Researcher: The target is the protein TonB from Alphaproteobacteria: MMVCAGMVMAAGPMLAAPAAFAGDAGLVAKKRVAPVYPRGAERRKIEGHVVVTYNVNTDGSVSDVAVAEAVPEGVFDDAAVKAVSKWKYKPIESPVKGARAKIGFKLQS

The starting binder is this nanobody: QVQLVESGGGLVQAGGSLRLSCAASGYTSSISQMGWFRQAPGKEREGVAAMEWSDGETLYADSVKGRFTISRDKGKNTVYLQMDSLKPEDTATYYCAAFVEGAGGEFQYQWGQGTQVTVSS

A model of the two together, with the target as the first chain:
């Protein structure tokens, strides 16, 4: 009957739920518009990336696109936001908040 | 990882036509868009035409609208560029490009080696 006290610690670890992943599970892309490489950056051979966050509405449309990281800052931000704002997903039963995408800008594969 | 192979470039007289092809291989299920860019000597690379891979929607640069047509064979992961009424200013290296989701969830362009189109007057 030692187990009773051990229950143990009200089984504190058993009460802790594992951290759930962010709300991107179950999203199926319908359309992903590519960003336009900024002409000034292309001319100067600048490469980089942008990480954006966004929400997916129940109809699959994207809203509230924001820049979480931009390298270099101020170069690719607008191109990434414009593209992701046009992304579409298959409809979902409840909105997804805080989905993320990293968009790379490279001149040669 | 997507590999792109262009073909169909060449020398043509002004007013003539060429058809470019670009076949994609590798992890082609990651393709979101395919299209064509071009770069003339001393100029910046510019977008020419693109096709959204999910629904086939097309986009064109103003300079080629009405003269160039992008099309595809989705089963072969191949995109085509029909270039009609060619002008000397269309002379450039034409690159196929695909916008893809890579390992780790990063989206980026993958590029072909390019094919030369030369339009003589």
């Amino acid at each position: 009957m030692m187990v009773c006290a051990g229950m143990v610690m009200a089984a504190g670890p058993m009460l802790a739920a594992p951290a759930a992943f962010a709300g991107d599970a179950g999203l199926v892309a319908k359309k992903r518009v590519a960003p336009v490489y900024p002409r000034g950056a292309e001319r100067r051979k600048i490469e980089g990336h942008v990480v954006v966050t966004y929400n997916v509405n129940t109809d699959g449309s994207v809203s509230d696109v924001a820049v979480a990281e931009a390298v270099p800052e101020g170069v690719f931000d607008d191109a990434a936001v414009k593209a992701v704002s046009k992304w579409k997903y298959k409809p979902i039963e409840s909105p997804v908040k805080g989905a993320r995408a990293k968009i790379g800008f490279k001149l040669q594969s | 990882q997507v590999q792109l192979v262009e073909s169909g470039g060449g020398l043509v007289q002004a007013g003539g036509s060429l058809r470019l092809s670009c076949a994609a291989s590798g992890y082609t299920s990651s393709i979101s868009q395919m299209g064509w860019f071009r770069q003339a000597p001393g100029k910046e690379r510019e977008g020419v035409a693109a096709m959204e891979w999910s629904d086939g929607e097309t986009l064109y640069a103003d300079s080629v609208k009405g003269r160039f047509t992008i099309s595809r064979d989705k089963g072969k992961n191949t995109v085509y560029l029909q270039m009609d009424s060619l002008k000397p200013e269309d002379t450039a290296t034409y690159y196929c490009a695909a916008f893809v989701e890579g390992a780790g969830g990063e989206f980026q362009y993958q590029w072909g080696q390019g094919t030369q189109v030369t339009v003589s007057s």

Where do they meet?

Modeller: Mainly along the target's K30 to P35 loop and its A101 to S109 stretch, where the binder's CDR3 pairs with a strand. Framework residues also reach the target helix bearing R39, E42 and R43. Numbering is sequential along each chain, not an antibody scheme. All structures and outcomes here are computed predictions, and real binding may differ.

Researcher: Taking the start as the working design, what do D55G and E101S do together?

Modeller: Binder D55 in CDR2 grazes target K31, and E101 in CDR3 forms a salt bridge with target R32. The mutant scores below the working design and cannot be placed reliably. Losing the charge pair may matter, but the effects of the mutations are not separated.

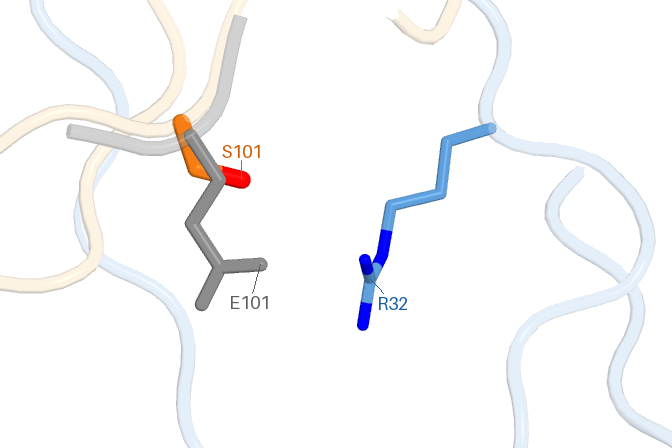
E101S near target R32, overlaid on the earlier pose, with the old side chain gray, the new one orange and target residues blue. Each close-up shows one of several predicted models, with close polar atoms joined by dashes; some don't hold up in repeat predictions, and the text doesn't count them.

Researcher: What about G105Y with F107V, both in CDR3?

Modeller: Binder G105 only brushes target K102. F107 rests against target R32, W87, A101 and I103, while its backbone hydrogen-bonds to those of target K102 and G104. Predicted affinity falls, and the pose becomes uncertain. Either added bulk at 105 or lost bulk at 107 could be responsible.

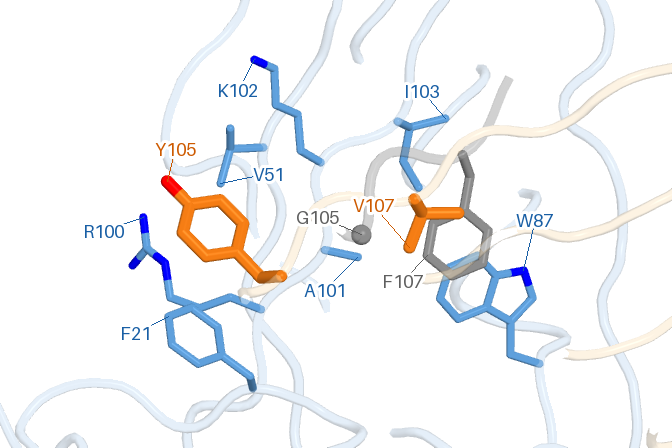
G105Y and F107V, with target residues including W87, A101, K102 and I103.

Researcher: And F107V alone?

Modeller: This removes just the ring lying against target W87 and I103. The modelled interface deteriorates, leaving no dependable pose. Valine suits a strand but has a shorter reach, so this design seems to need the ring's packing.

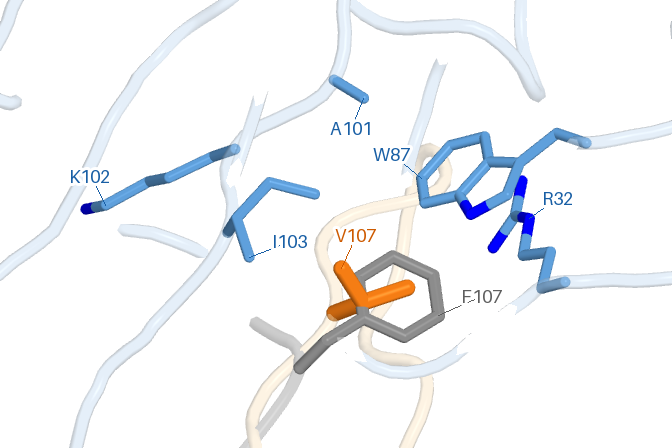
F107V among target R32, W87, A101, K102 and I103.

Researcher: How does F99S fare?

Modeller: Binder F99, also in CDR3, lies against target A34 and P35. The mutation is predicted to diminish binding. No clear pose emerges, plausibly because a small polar serine cannot cover that nonpolar patch.

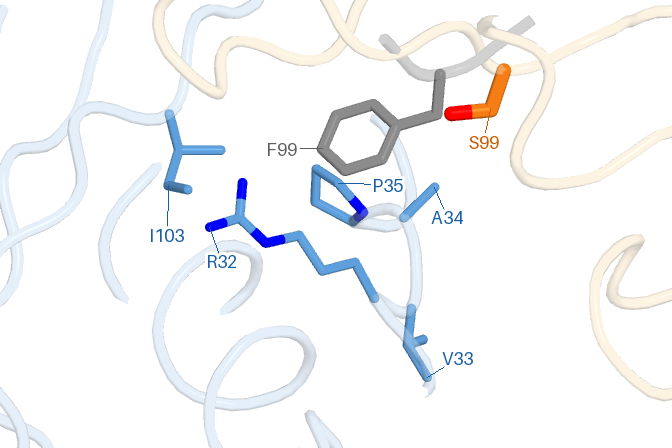
F99S beside target R32 to P35 and I103.

Researcher: Suppose E101K is combined with Y109H.

Modeller: Binder E101 pairs with target R32, while Y109 in CDR3 contacts target A34 and hydrogen-bonds to the P35 backbone. This mutant is inferior by the score, and its placement is unresolved. Lysine may be repelled by the arginine, and histidine offers less nonpolar surface, but neither can be singled out.

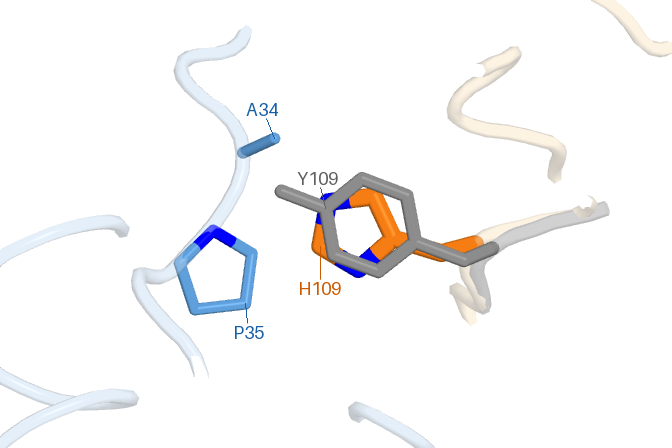
Y109H next to target A34 and P35.

Researcher: What happens with E57W in CDR2?

Modeller: Binder E57 makes a salt bridge with target K31. With tryptophan, predicted affinity falls. The new contacts cannot be read with confidence, though a bulky neutral ring is presumably a poor partner for that lysine compared with a carboxylate.

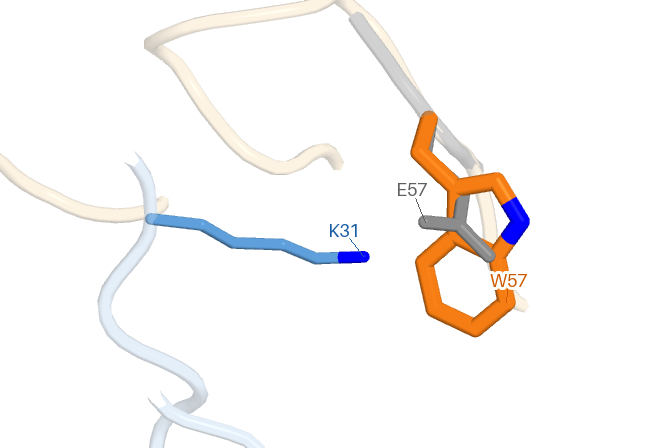
E57W near target K31, overlaid on the earlier pose.

Researcher: What does F99T give?

Modeller: Threonine replaces the binder's ring on target A34 and P35, and the mutant scores below the working design. Its pose is unsettled. The methyl group it has over serine apparently cannot stand in for a phenyl ring.

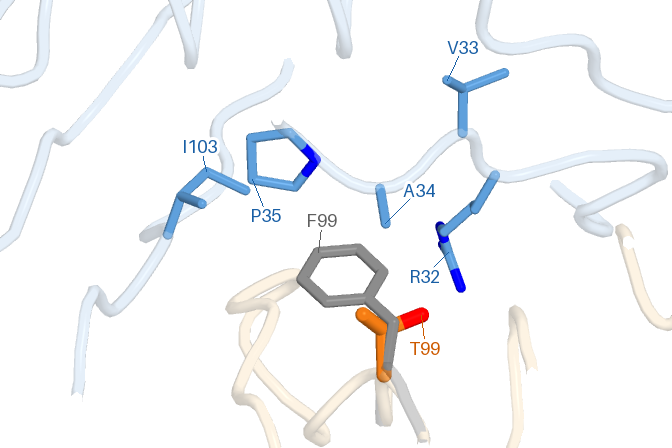
F99T overlaid on the earlier pose, with target R32 to P35 and I103.

Researcher: And F99V?

Modeller: Here the binder side chain facing target A34 and P35 stays wholly nonpolar. The modelled interface deteriorates, with no trustworthy placement. That suggests polarity is not the whole problem with serine and threonine, and that size or shape matters too.

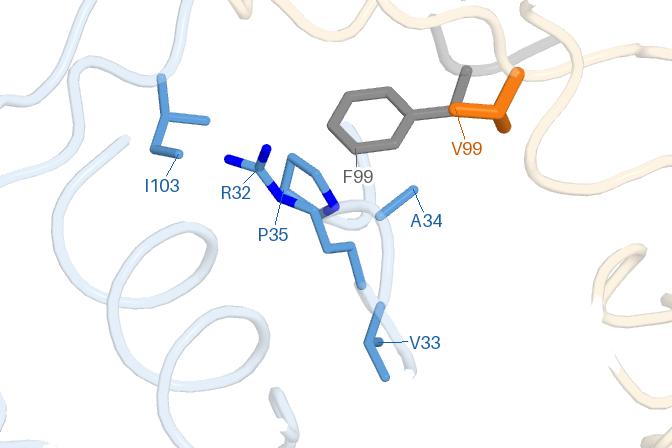
F99V with target R32 to P35 and I103.

Researcher: How about F107Y together with Y109M?

Modeller: Binder F107 sits against target R32, W87, A101 and I103, and Y109 meets target A34 and P35. The pair is predicted to diminish binding, and the pose is in doubt. A hydroxyl may be awkward to bury at 107, or flexible methionine may pack less well than a ring at 109.

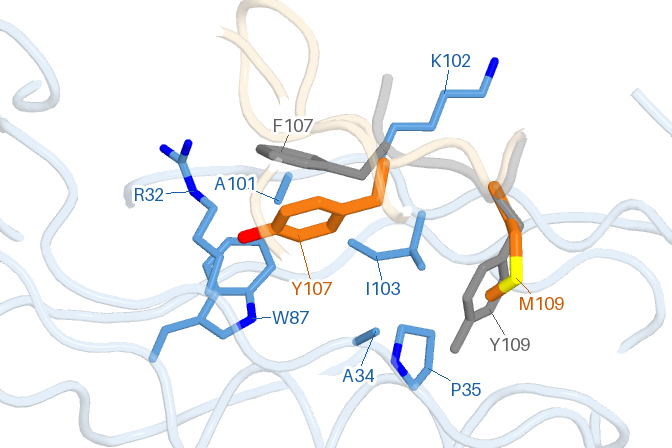
F107Y and Y109M overlaid on the earlier pose, with target residues including A34, P35, W87 and I103.

Researcher: What does E101S do by itself?

Modeller: It removes the binder carboxylate that pairs with target R32, leaving D55 intact. The mutant is inferior by the score and lacks a reliable pose. Every mutant lacking this acid loses ground, which suggests that the salt bridge helps seat the starting design.

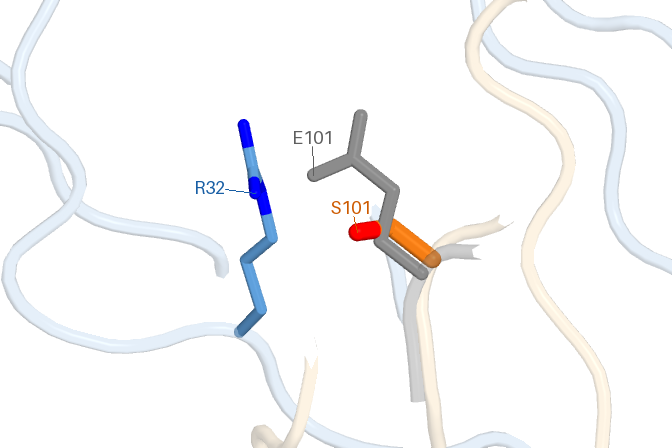
E101S beside target R32.

Researcher: What about F99I?

Modeller: Isoleucine, somewhat larger than valine, takes the place of the binder's ring on target A34 and P35. Predicted affinity falls, and the arrangement is again uncertain. A flat ring probably fits against the proline in a way that branched chains do not.

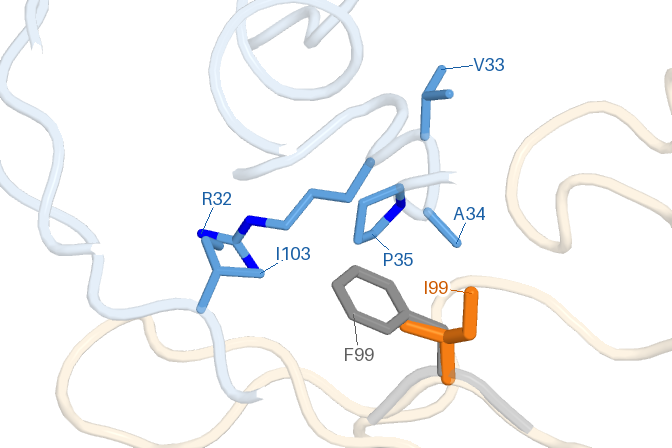
F99I overlaid on the earlier pose, near target R32 to P35 and I103.

Researcher: And E106L with F107E?

Modeller: Binder E106 in CDR3 lies along target K102 and forms a salt bridge with it, while F107 covers target W87 and I103. The mutant scores below the working design, with no convincing pose. It removes a charge pair and brings an acid to a largely nonpolar patch, either of which could be costly. The starting sequence remains the working design.

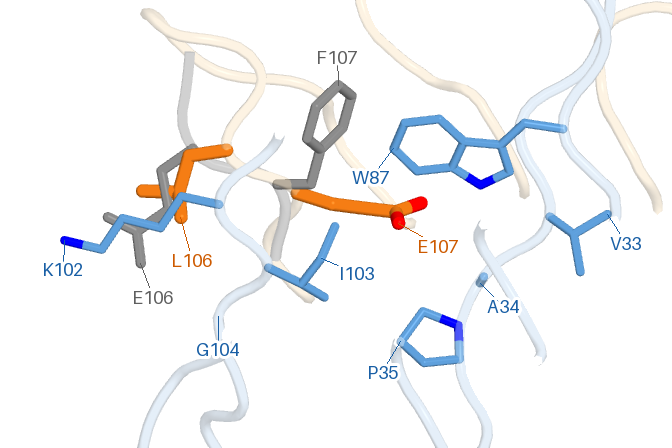
E106L and F107E overlaid on the earlier pose, with target residues including W87, K102, I103 and G104.

Researcher: What comes of S32Y with E57D?

Modeller: Binder S32 in CDR1 scarcely reaches target R32, and E57 pairs with target K31. The modelled interface improves, so both mutations enter the working design. Binder Y32 now lies against target R32 and hydrogen-bonds to it, D57 keeps the salt bridge, and E106 gains a hydrogen bond to the target G104 backbone. Tyrosine's reach is an appealing explanation, but the shorter acid may also contribute.

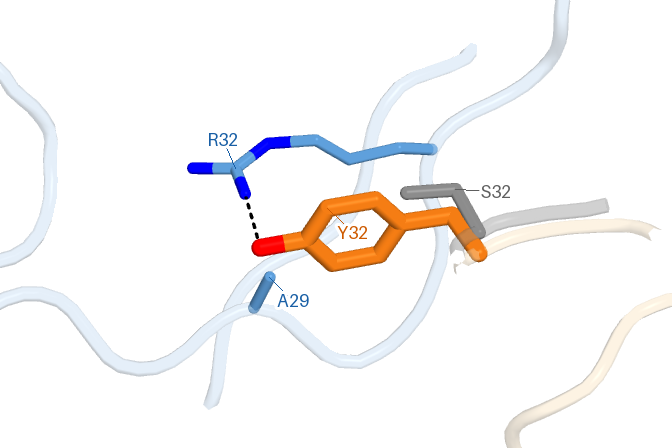
S32Y with target A29 and R32.

Researcher: On that background, what does F99Y do?

Modeller: Binder F99 now touches target R32 as well as A34 and P35. The mutant scores far below the working design and has no credible pose. Only a hydroxyl is added, so there may be no room or hydrogen-bond partner for it. Being aromatic is apparently not enough here.

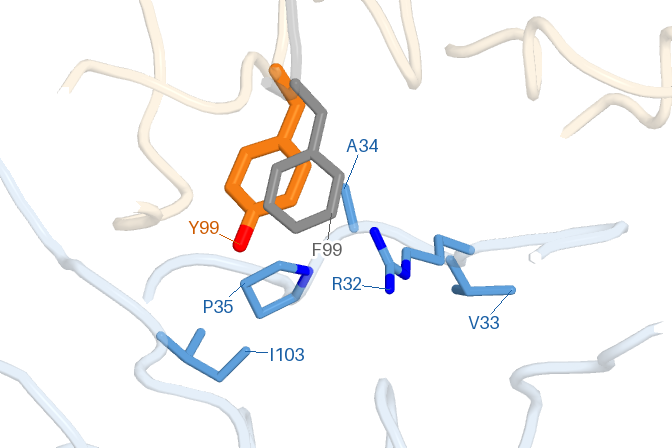
F99Y beside target R32 to P35 and I103.

Researcher: And the opposite exchange at another position, Y109F?

Modeller: In the working design, binder Y109 rests on target A34, without its earlier hydrogen bond to P35. Predicted affinity rises, and the mutation is kept. F109 holds the same contact, so the gain may come from shedding a hydroxyl that has no steady partner on the target.

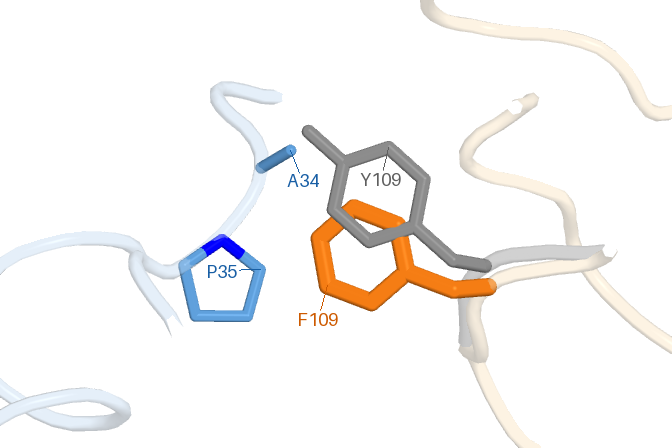
Y109F next to target A34 and P35.

Researcher: What about G102T in CDR3?

Modeller: Binder G102 has no consistent contact with the target. The mutant is superior by the score and becomes the working design. Threonine makes no lasting contact either, so contacts do not explain the gain. Replacing glycine might stiffen the loop, but that is conjecture.

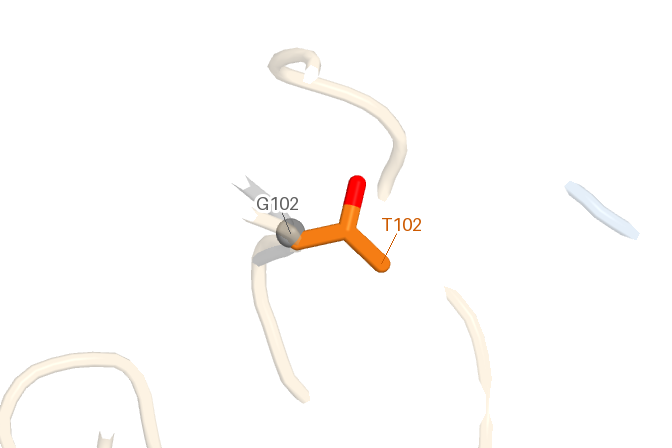
G102T, with no target residue near enough to draw.

Researcher: How does F107V behave in this working design?

Modeller: Binder F107 still lies against target R32, W87, A101 and I103. The mutant scores about level with the working design, and F107 stays. Valine loses that packing but preserves the backbone hydrogen bonds to target K102 and G104. Since the same mutation hurts the starting design, the intervening changes may make the interface less dependent on this ring.

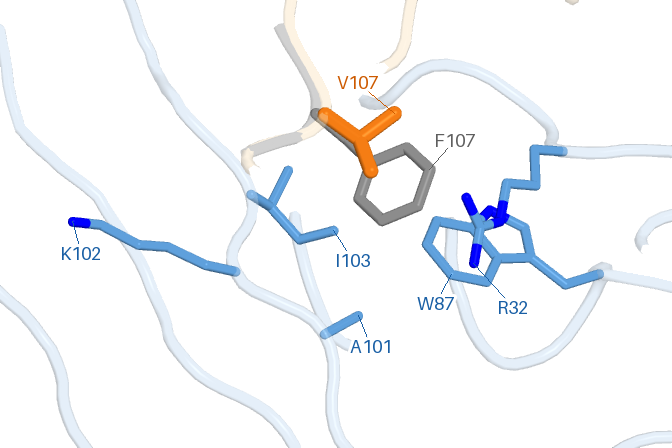
F107V with target R32, W87, A101, K102 and I103.

Researcher: What follows from D55T?

Modeller: Binder D55 makes only glancing contact with target K31. The modelled interface deteriorates. T55 finds no regular partner, and the pose shifts: binder Q110 loses its hydrogen bond to target S109, and W111 loses those to target K106 and S109. The aspartate may help orient the binder through charge or loop shape, though its direct contact hardly explains this.

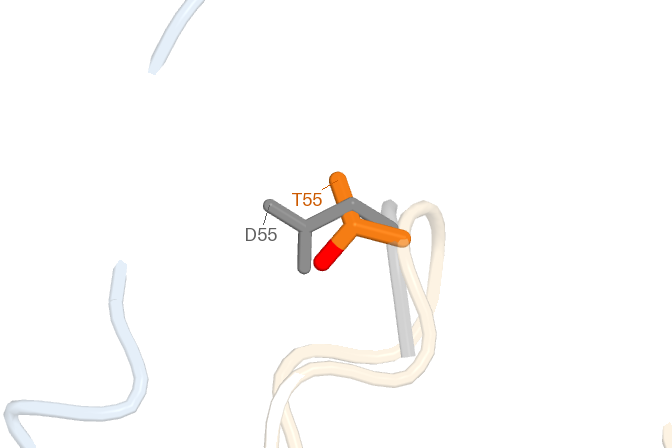
D55T, with the old binder overlaid on the new pose and no target residue near enough to draw.

Researcher: And Q108R in the binder's CDR3?

Modeller: Binder Q108 sits against target G104. The mutation is predicted to boost binding and is carried forward. R108 keeps that contact and extends to target K106, while binder E106 loses its hydrogen bond to the target G104 backbone. Arginine and lysine are both positive, so packing by the longer side chain is a likelier reason than attraction between them.

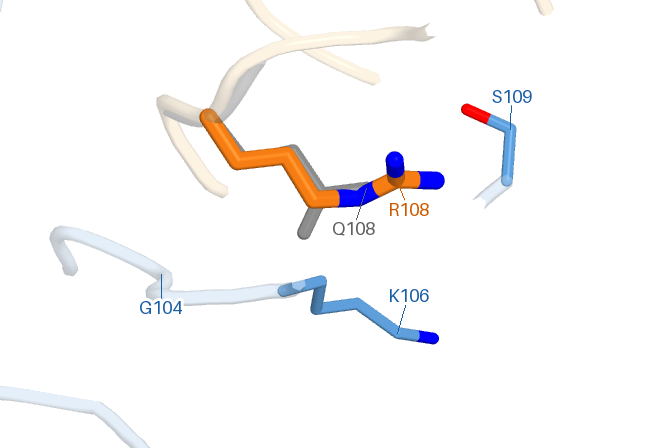
Q108R with target G104, K106 and S109.

Researcher: Which design comes out best overall?

Modeller: The one carrying S32Y, E57D, G102T, Q108R and Y109F. It scores far above the start, and its interface is predicted with confidence. Its sequence is: QVQLVESGGGLVQAGGSLRLSCAASGYTSSIYQMGWFRQAPGKEREGVAAMEWSDGDTLYADSVKGRFTISRDKGKNTVYLQMDSLKPEDTATYYCAAFVETAGGEFRFQWGQGTQVTVSS

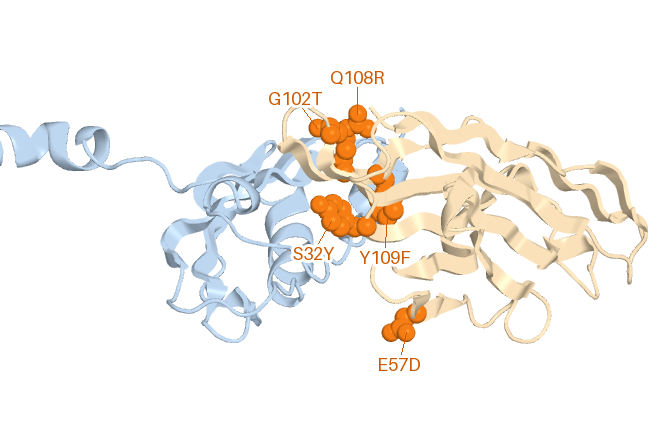
The whole final complex, with the target pale blue, the binder pale orange and side chains that differ from the start as orange spheres.

Researcher: So what does this target want from a binder?

Modeller: The predictions favor nonpolar rings against the target loop around A34 and P35. Binder position 99 is the most demanding of those tried, with phenylalanine preferred to serine, threonine, valine, isoleucine and especially tyrosine. Phenylalanine also beats tyrosine at 109. Binder F107 supplies backbone pairing with the target strand and packing near W87, although valine is tolerated there in an improved background.

Around that core, they favor arginine at binder 108, reaching target K106, and threonine at 102, for reasons that are unclear. Tyrosine at binder 32, against target R32, is favored jointly with aspartate at 57. At the edges, binder E44 forms salt bridges with target R39 and R43, binder R45 pairs with target E42, and binder Q110 and W111 hydrogen-bond to the target's tail, though no mutation tests these positions.

The predictions also favor keeping acids at binder 55, 57 and 101, near the target's basic K31 and R32, even though none is among the steady contacts of the final model. The changes to avoid are removing those acids, shrinking the ring at 99, and adding a hydroxyl to the phenylalanines that face target A34.